Nanobody substitutions against a cysteine methyltransferase

The site on this cysteine methyltransferase, from a Candidatus Fermentithermobacillaceae bacterium, posed a mixed chemical problem. Proline-rich loops offered backbone hydrogen bonds and small nonpolar surfaces, while tryptophan, histidine and leucine lay close to glutamates. A binder had to cover the nonpolar parts while accommodating the polar groups between them.

Target sequence, possibly one domain of the protein: MFADIFEIVKQVPPGMVTTYGRIAQMAGYYGASRMVGRAMSEAPPGLPCHRVVNAQGRIAPCWPEQRALLEAEGVSFKANGCVDLAKHLW

Starting nanobody: QVQLQESGGGLVQAGGSLRLSCVASGRTDSLIYMVWFRQAPGKERKFVAAITGETTYYAESVKGRFTISRDNAKNTVHLQMNSLKPEDTAVYYCHSYDYRSRENYWGKGTQVTVSS

Backbone model:
């Protein structure tokens, strides 16, 4: 199942983000970032899904509160709208 | 697929309280976050509060005054609004993003008016 992916996402601390590819790598599914995306569609309530971004630090384009949630945790964004991964990548 | 319906808005004097409710129906199993936004006249819609599981988030302007909570038995999310100010006057919208379908679901909104 996707339990190992969810366990990794749970551990992303407030103020940090990770990427689909890094989750796949940590779970032992190298090159399987799309599988992580599928797993996230089944995420239980309480999972910090807003802390998962793409490889460039881009948030989901159709999720209006994701940025506000990250900013409430102290995450900063670059001018292009991506998370500043140099400061916040976990 | 999912319907969100707000209730509990109204007119209240500054310093007063209101409790908003949002009932979710339909295929709610993929709704991880339940969120309140508000929109004042002529302004953009702004984040107010969110809940996922037991974790809550608040806009700085409402921290300490508003409390979001969830009643899982009723598929209902509440926003307790205390110490209301005229600047809290807005249409309040219930919202959720569905990861599975990548769809945004919005309620029709409920008007909150705070008089001085």

Every structure and binding outcome here was computed, and none was measured. Numbering runs sequentially along each chain, with no antibody scheme, and all substitutions were in the binder.

1. I32E, G53N and Y97D were combined in the starting design. I32 in CDR1 had rested on target A43, G53 in CDR2 had grazed target P45 and G46, and Y97 in CDR3 had covered target C62 and W63. The set was predicted to be very unfavorable, and no reliable pose emerged. Placing carboxylates against nonpolar surfaces may have been costly, but no single substitution could be blamed.

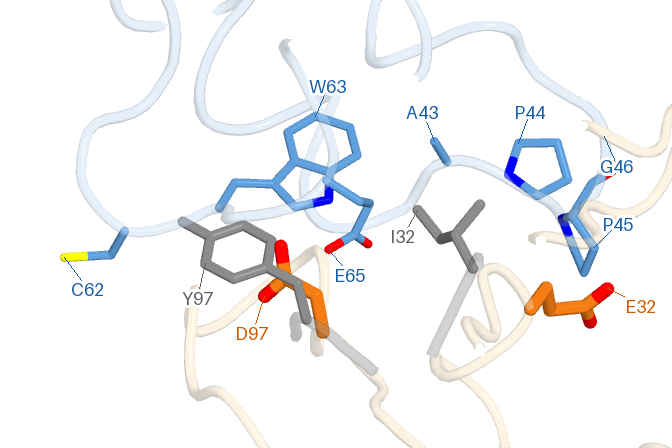
I32E and Y97D laid onto the earlier pose near target A43, C62 and W63, with old side chains gray, new ones orange and target residues blue. Only one of the repeated predictions is pictured each time, with dashes for its possible hydrogen bonds; the text goes by what most predictions agree on, which may be fewer bonds.

2. I32P, G53E and Y97I replaced the same residues, which faced target A43, P45/G46 and C62/W63 respectively. Predicted binding dropped steeply, again without a dependable pose. Proline could have distorted CDR1, glutamate crowded the target loop, or isoleucine covered W63 poorly.

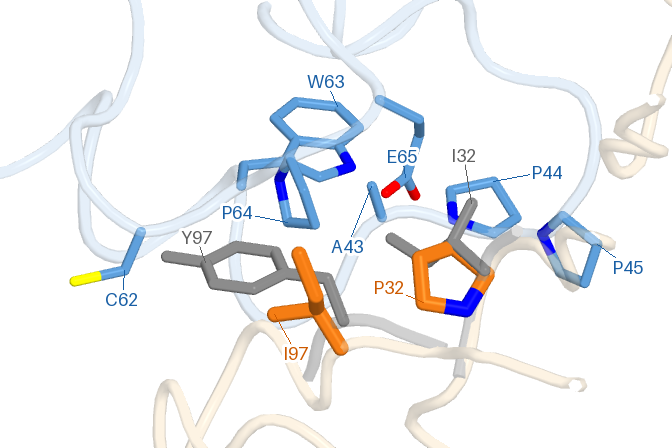
Y97I and I32P laid onto the earlier pose near target A43, C62 and W63.

3. V35T added polarity to a CDR1 position that lay against target E65. The computed affinity held steady, and the substitution was not kept. Threonine preserved the packing and hydrogen-bonded to E65, but binder I32 and T52 lost their hold on target A43 and G46, perhaps offsetting the gain.

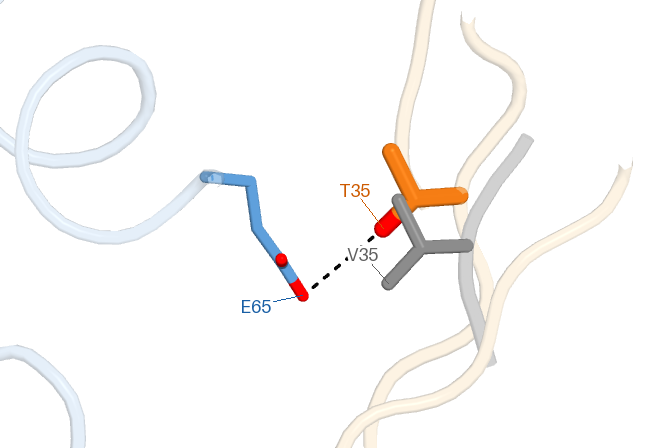
V35T beside target E65.

4. I32L reshaped the side chain resting on target A43. It left the modelled association essentially unaltered and was set aside. Leucine touched target P45 instead, while binder R100 reached target S41. One small nonpolar contact seemed about as useful as another.

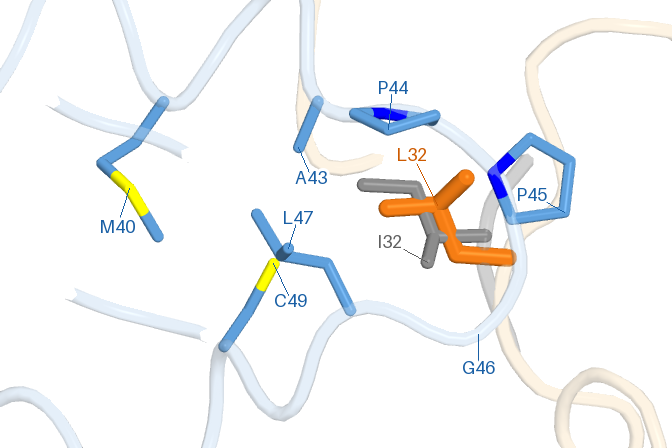
I32L among target A43, P44 and P45.

5. I32R put a long, positive side chain in place of that same contact with target A43. This was predicted to be favorable and became the best design so far. Arginine lay along target A43, P44 and P45, suggesting that its flexible stem helped by covering more of the loop.

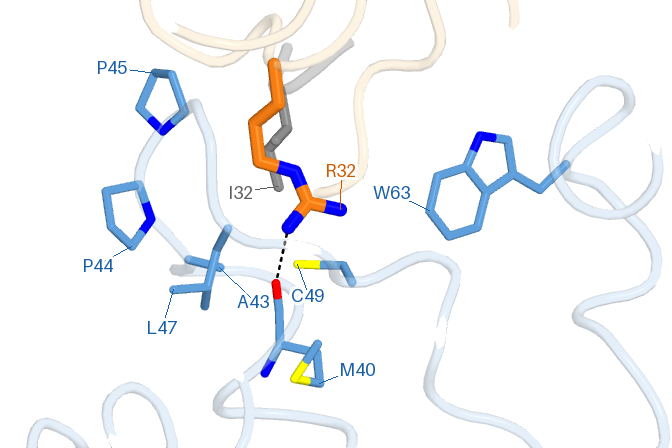
I32R with target A43, P44 and P45.

6. G53T, made on the R32 design, added a side chain where glycine had skimmed target P45 and G46. Predicted binding fell, so glycine stayed. T53 hydrogen-bonded to the target G46 backbone, but binder T52 lost its own bond and packing there, and binder Y33 lost its bond to the target L47 backbone. The branched residue probably displaced its neighbors.

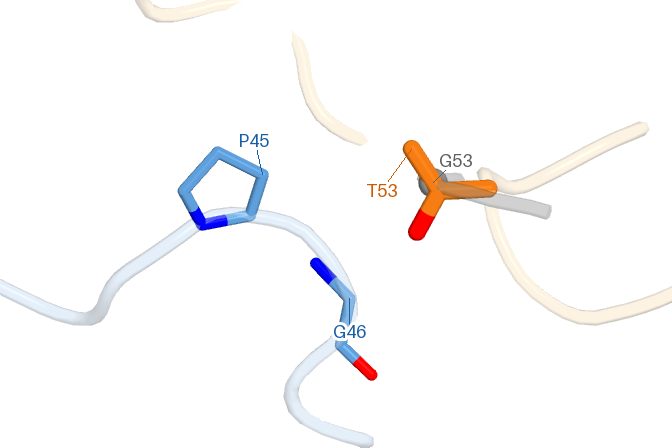
G53T next to target P45 and G46.

7. Y99F removed the hydroxyl from a CDR3 ring that, in the best design so far, touched target S41. The computed affinity improved greatly, and F99 was carried forward with R32. Phenylalanine contacted target C49 and W63 as well as S41. Without a hydroxyl to accommodate, the ring could probably settle closer to this nonpolar patch.

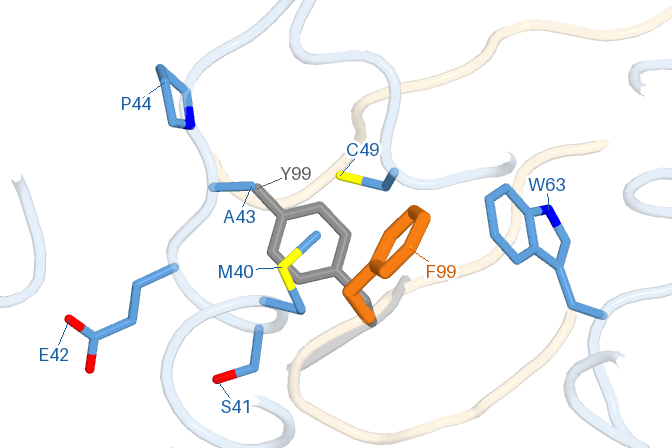
Y99F among target S41, C49 and W63.

8. Y97D, this time alone, replaced the ring covering target C62 and W63. Relative to the best design so far, it greatly weakened the predicted association and was discarded. The binder adopted a different pose, with D97 hydrogen-bonding to the backbone of target M1, F2 and A3. A short carboxylate apparently could not replace the ring at the original site.

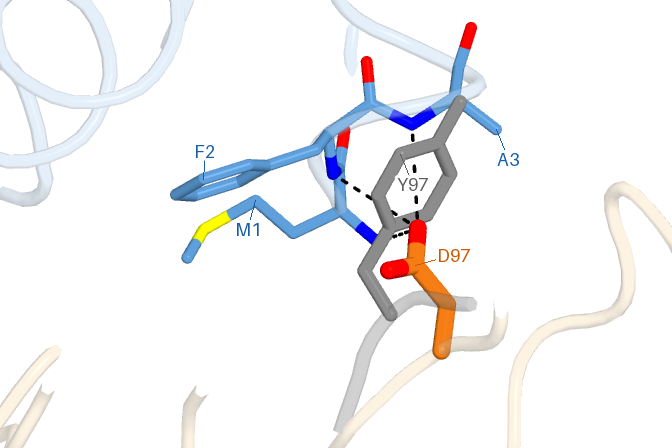
Y97D near target M1, F2 and A3, with the old binder laid onto the new pose.

9. V35E exchanged the valine against target E65 for an acid. It was computed to be highly unfavorable, gave no trustworthy pose and was dropped. Repulsion between two closely confined carboxylates was the likely cause.

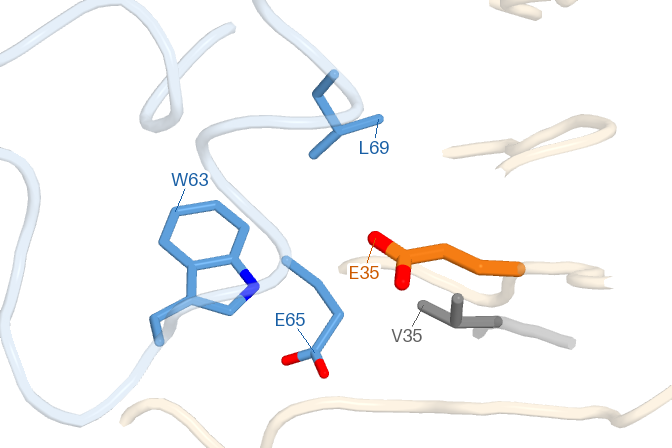
V35E with target W63, E65 and L69.

10. R32I, T52N and Y97R came together. R32 had contacted target A43 and P45, bonding to the A43 backbone; T52 had packed and hydrogen-bonded at target G46; and Y97 had covered target C62 and W63. Predicted binding rose, making this the best design so far, with F99 retained. I32 touched target P45, N52 bonded to the backbones of target G46 and L47, and R97 bonded to the target C62 backbone while lying on W63. Binder W106 also reached target P64, although binder Y33 and Y57 lost bonds to target L47 and E73. The new backbone bonds plausibly helped, but no substitution could be credited alone.

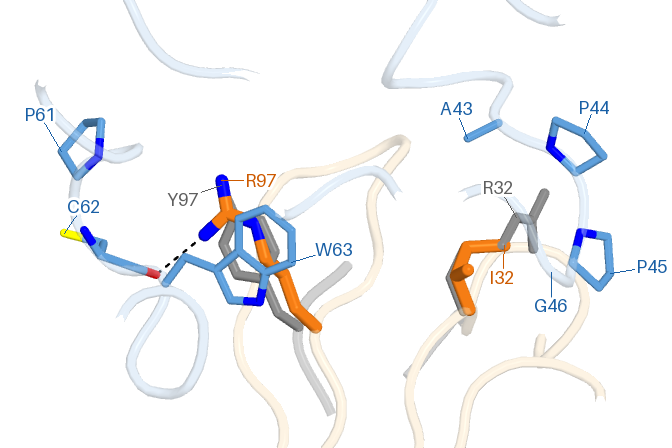
R32I and Y97R near target A43, P45, C62 and W63.

11. R100E reversed the charge of a CDR3 residue that only brushed target S41. The modelled affinity declined sharply, so arginine remained. E100 was just as peripheral, yet binder Y33 traded its bonds to target C49 and H50 for bonds to target W63 and E65. Repulsion from nearby target E42 may have shifted the binder.

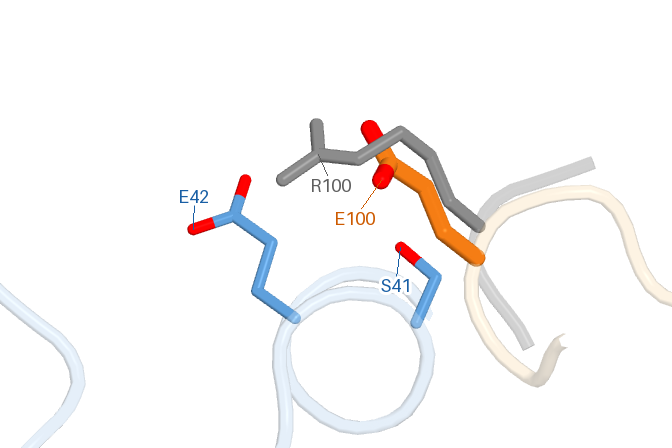
R100E near target S41 and E42.

12. R100Y put a neutral ring at the same glancing contact with target S41. It did not appreciably alter the predicted association and was not adopted. Tyrosine also made little contact, suggesting that the preceding loss arose more from adding a negative charge than from removing a positive one.

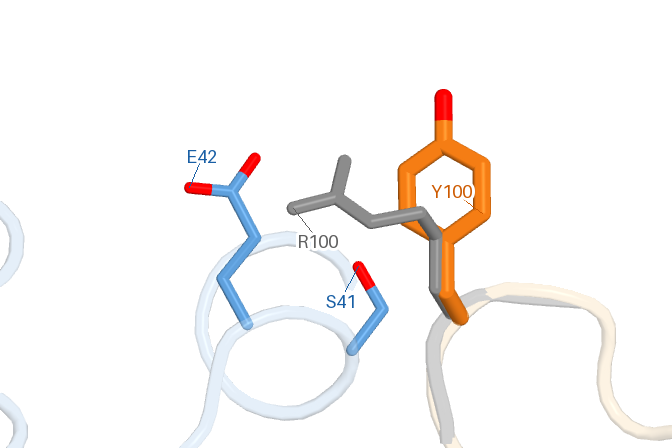
R100Y near target S41 and E42.

13. V35Y enlarged the side chain against target E65. It was predicted to be unfavorable, and valine was kept. Y35 bonded to target W63 and contacted E65 and L69, but binder F37 and H95 lost their packing on target P64, and binder F47 lost E65. The ring probably wedged its neighbors away from the surface.

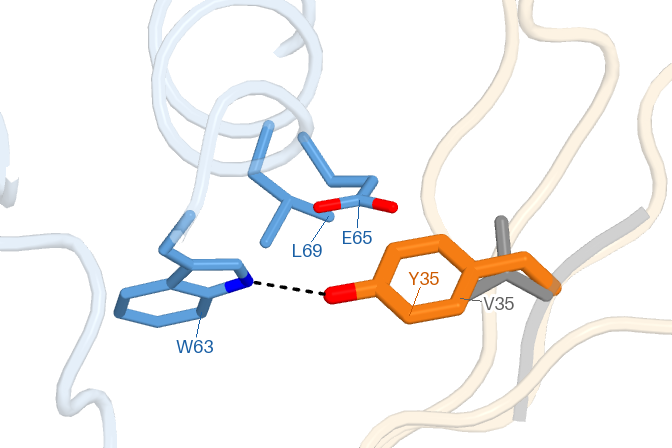
Y35 and the original valine of V35Y among target W63, E65 and L69.

14. Y33R, Y58L and R97K were combined. Y33 in CDR1 had bonded to target C49 and H50 and rested on H50, W63 and L69. Y58 in CDR2 had grazed target A72, and R97 had engaged target C62 and W63. Computed binding dropped severely, with no credible pose, and none was kept. Losing the many contacts of Y33 was the leading suspect, though it was not tested alone.

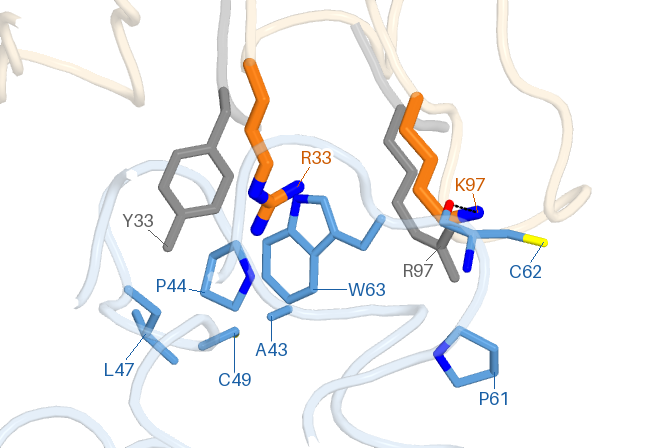
Y33R and R97K with target C49, C62 and W63.

15. I32E, G53D and N104H replaced, respectively, a contact with target P45, a light touch on target G46, and a CDR3 hydrogen bond to the target C62 backbone. The predicted affinity declined steeply, no convincing pose was found, and the set was discarded. Two acids facing a loop with no positive side chain may have been responsible, as may disruption of the N104 bond.

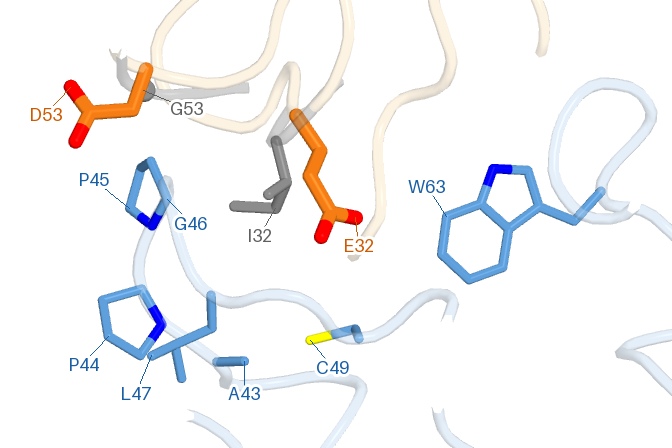
I32E and G53D near target A43, P45 and G46.

16. F99Y restored the hydroxyl to the ring lying on target S41, C49 and W63. It weakened the modelled association, so F99 stayed. Tyrosine kept S41 and W63 but lost C49, supporting the inference that the bare ring fitted this patch better.

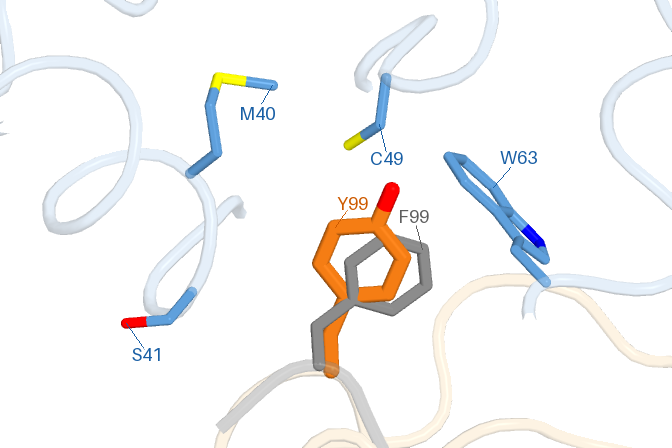
F99Y among target S41, C49 and W63.

17. I32W placed a bulky ring where isoleucine met target P45. It was computed to be unfavorable and was not kept. Tryptophan still touched only P45, while binder F99 lost target C49. Unlike flexible arginine, the rigid indole may have disturbed nearby packing without covering more of the loop.

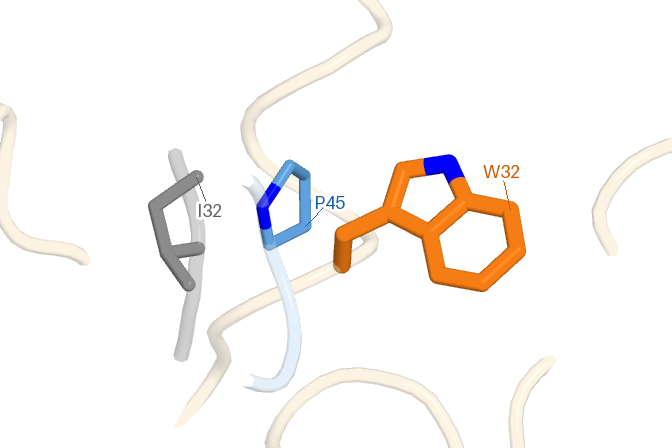
I32W beside target P45, with the old binder laid onto the new pose.

The best design overall was variant 10, which differed from the start by T52N, Y97R and Y99F. It had a confidently modelled interface and was predicted to bind far better than the starting nanobody.

Final sequence: QVQLQESGGGLVQAGGSLRLSCVASGRTDSLIYMVWFRQAPGKERKFVAAINGETTYYAESVKGRFTISRDNAKNTVHLQMNSLKPEDTAVYYCHSRDFRSRENYWGKGTQVTVSS

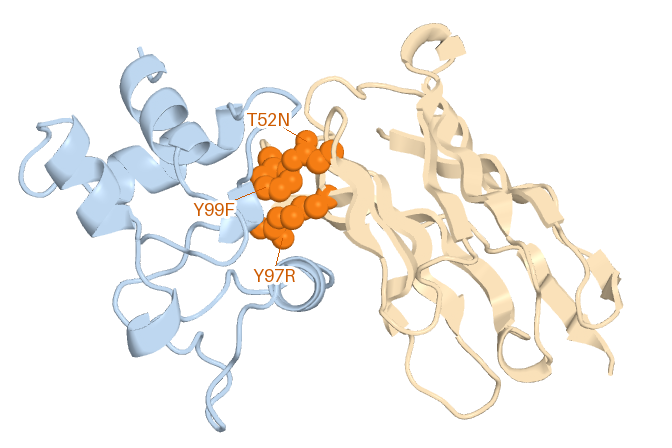
The final complex, with the target pale blue, the binder pale orange and side chains that differ from the start shown as orange spheres.

The predictions favored nonpolar cover of target C49, W63 and L69, together with hydrogen bonds to exposed loop backbone. The clearest preference was for phenylalanine over tyrosine at binder position 99. Binder Y33 appeared central, pairing ring packing with bonds to target C49 and H50. Binder N52 and R97, adopted only in combination, bonded to the target backbone at G46/L47 and C62, and binder N104 also bonded to C62. Binder F37, F47, Y57, H95 and W106 completed the interface around target P64 to E73, although their side chains were never varied.

At binder position 35, facing target E65, the predictions favored something small and uncharged, either valine or threonine. Position 53 did best as glycine, while position 32 accepted isoleucine or leucine and, in one background, benefited from arginine. The substitutions to avoid were acids at binder positions 35, 97 and 100 and large rings at 32 and 35. Acids at 32 and 53 were also suspect, though tried only in combinations. A new hydrogen bond brought no predicted gain when it cost neighboring residues their contacts.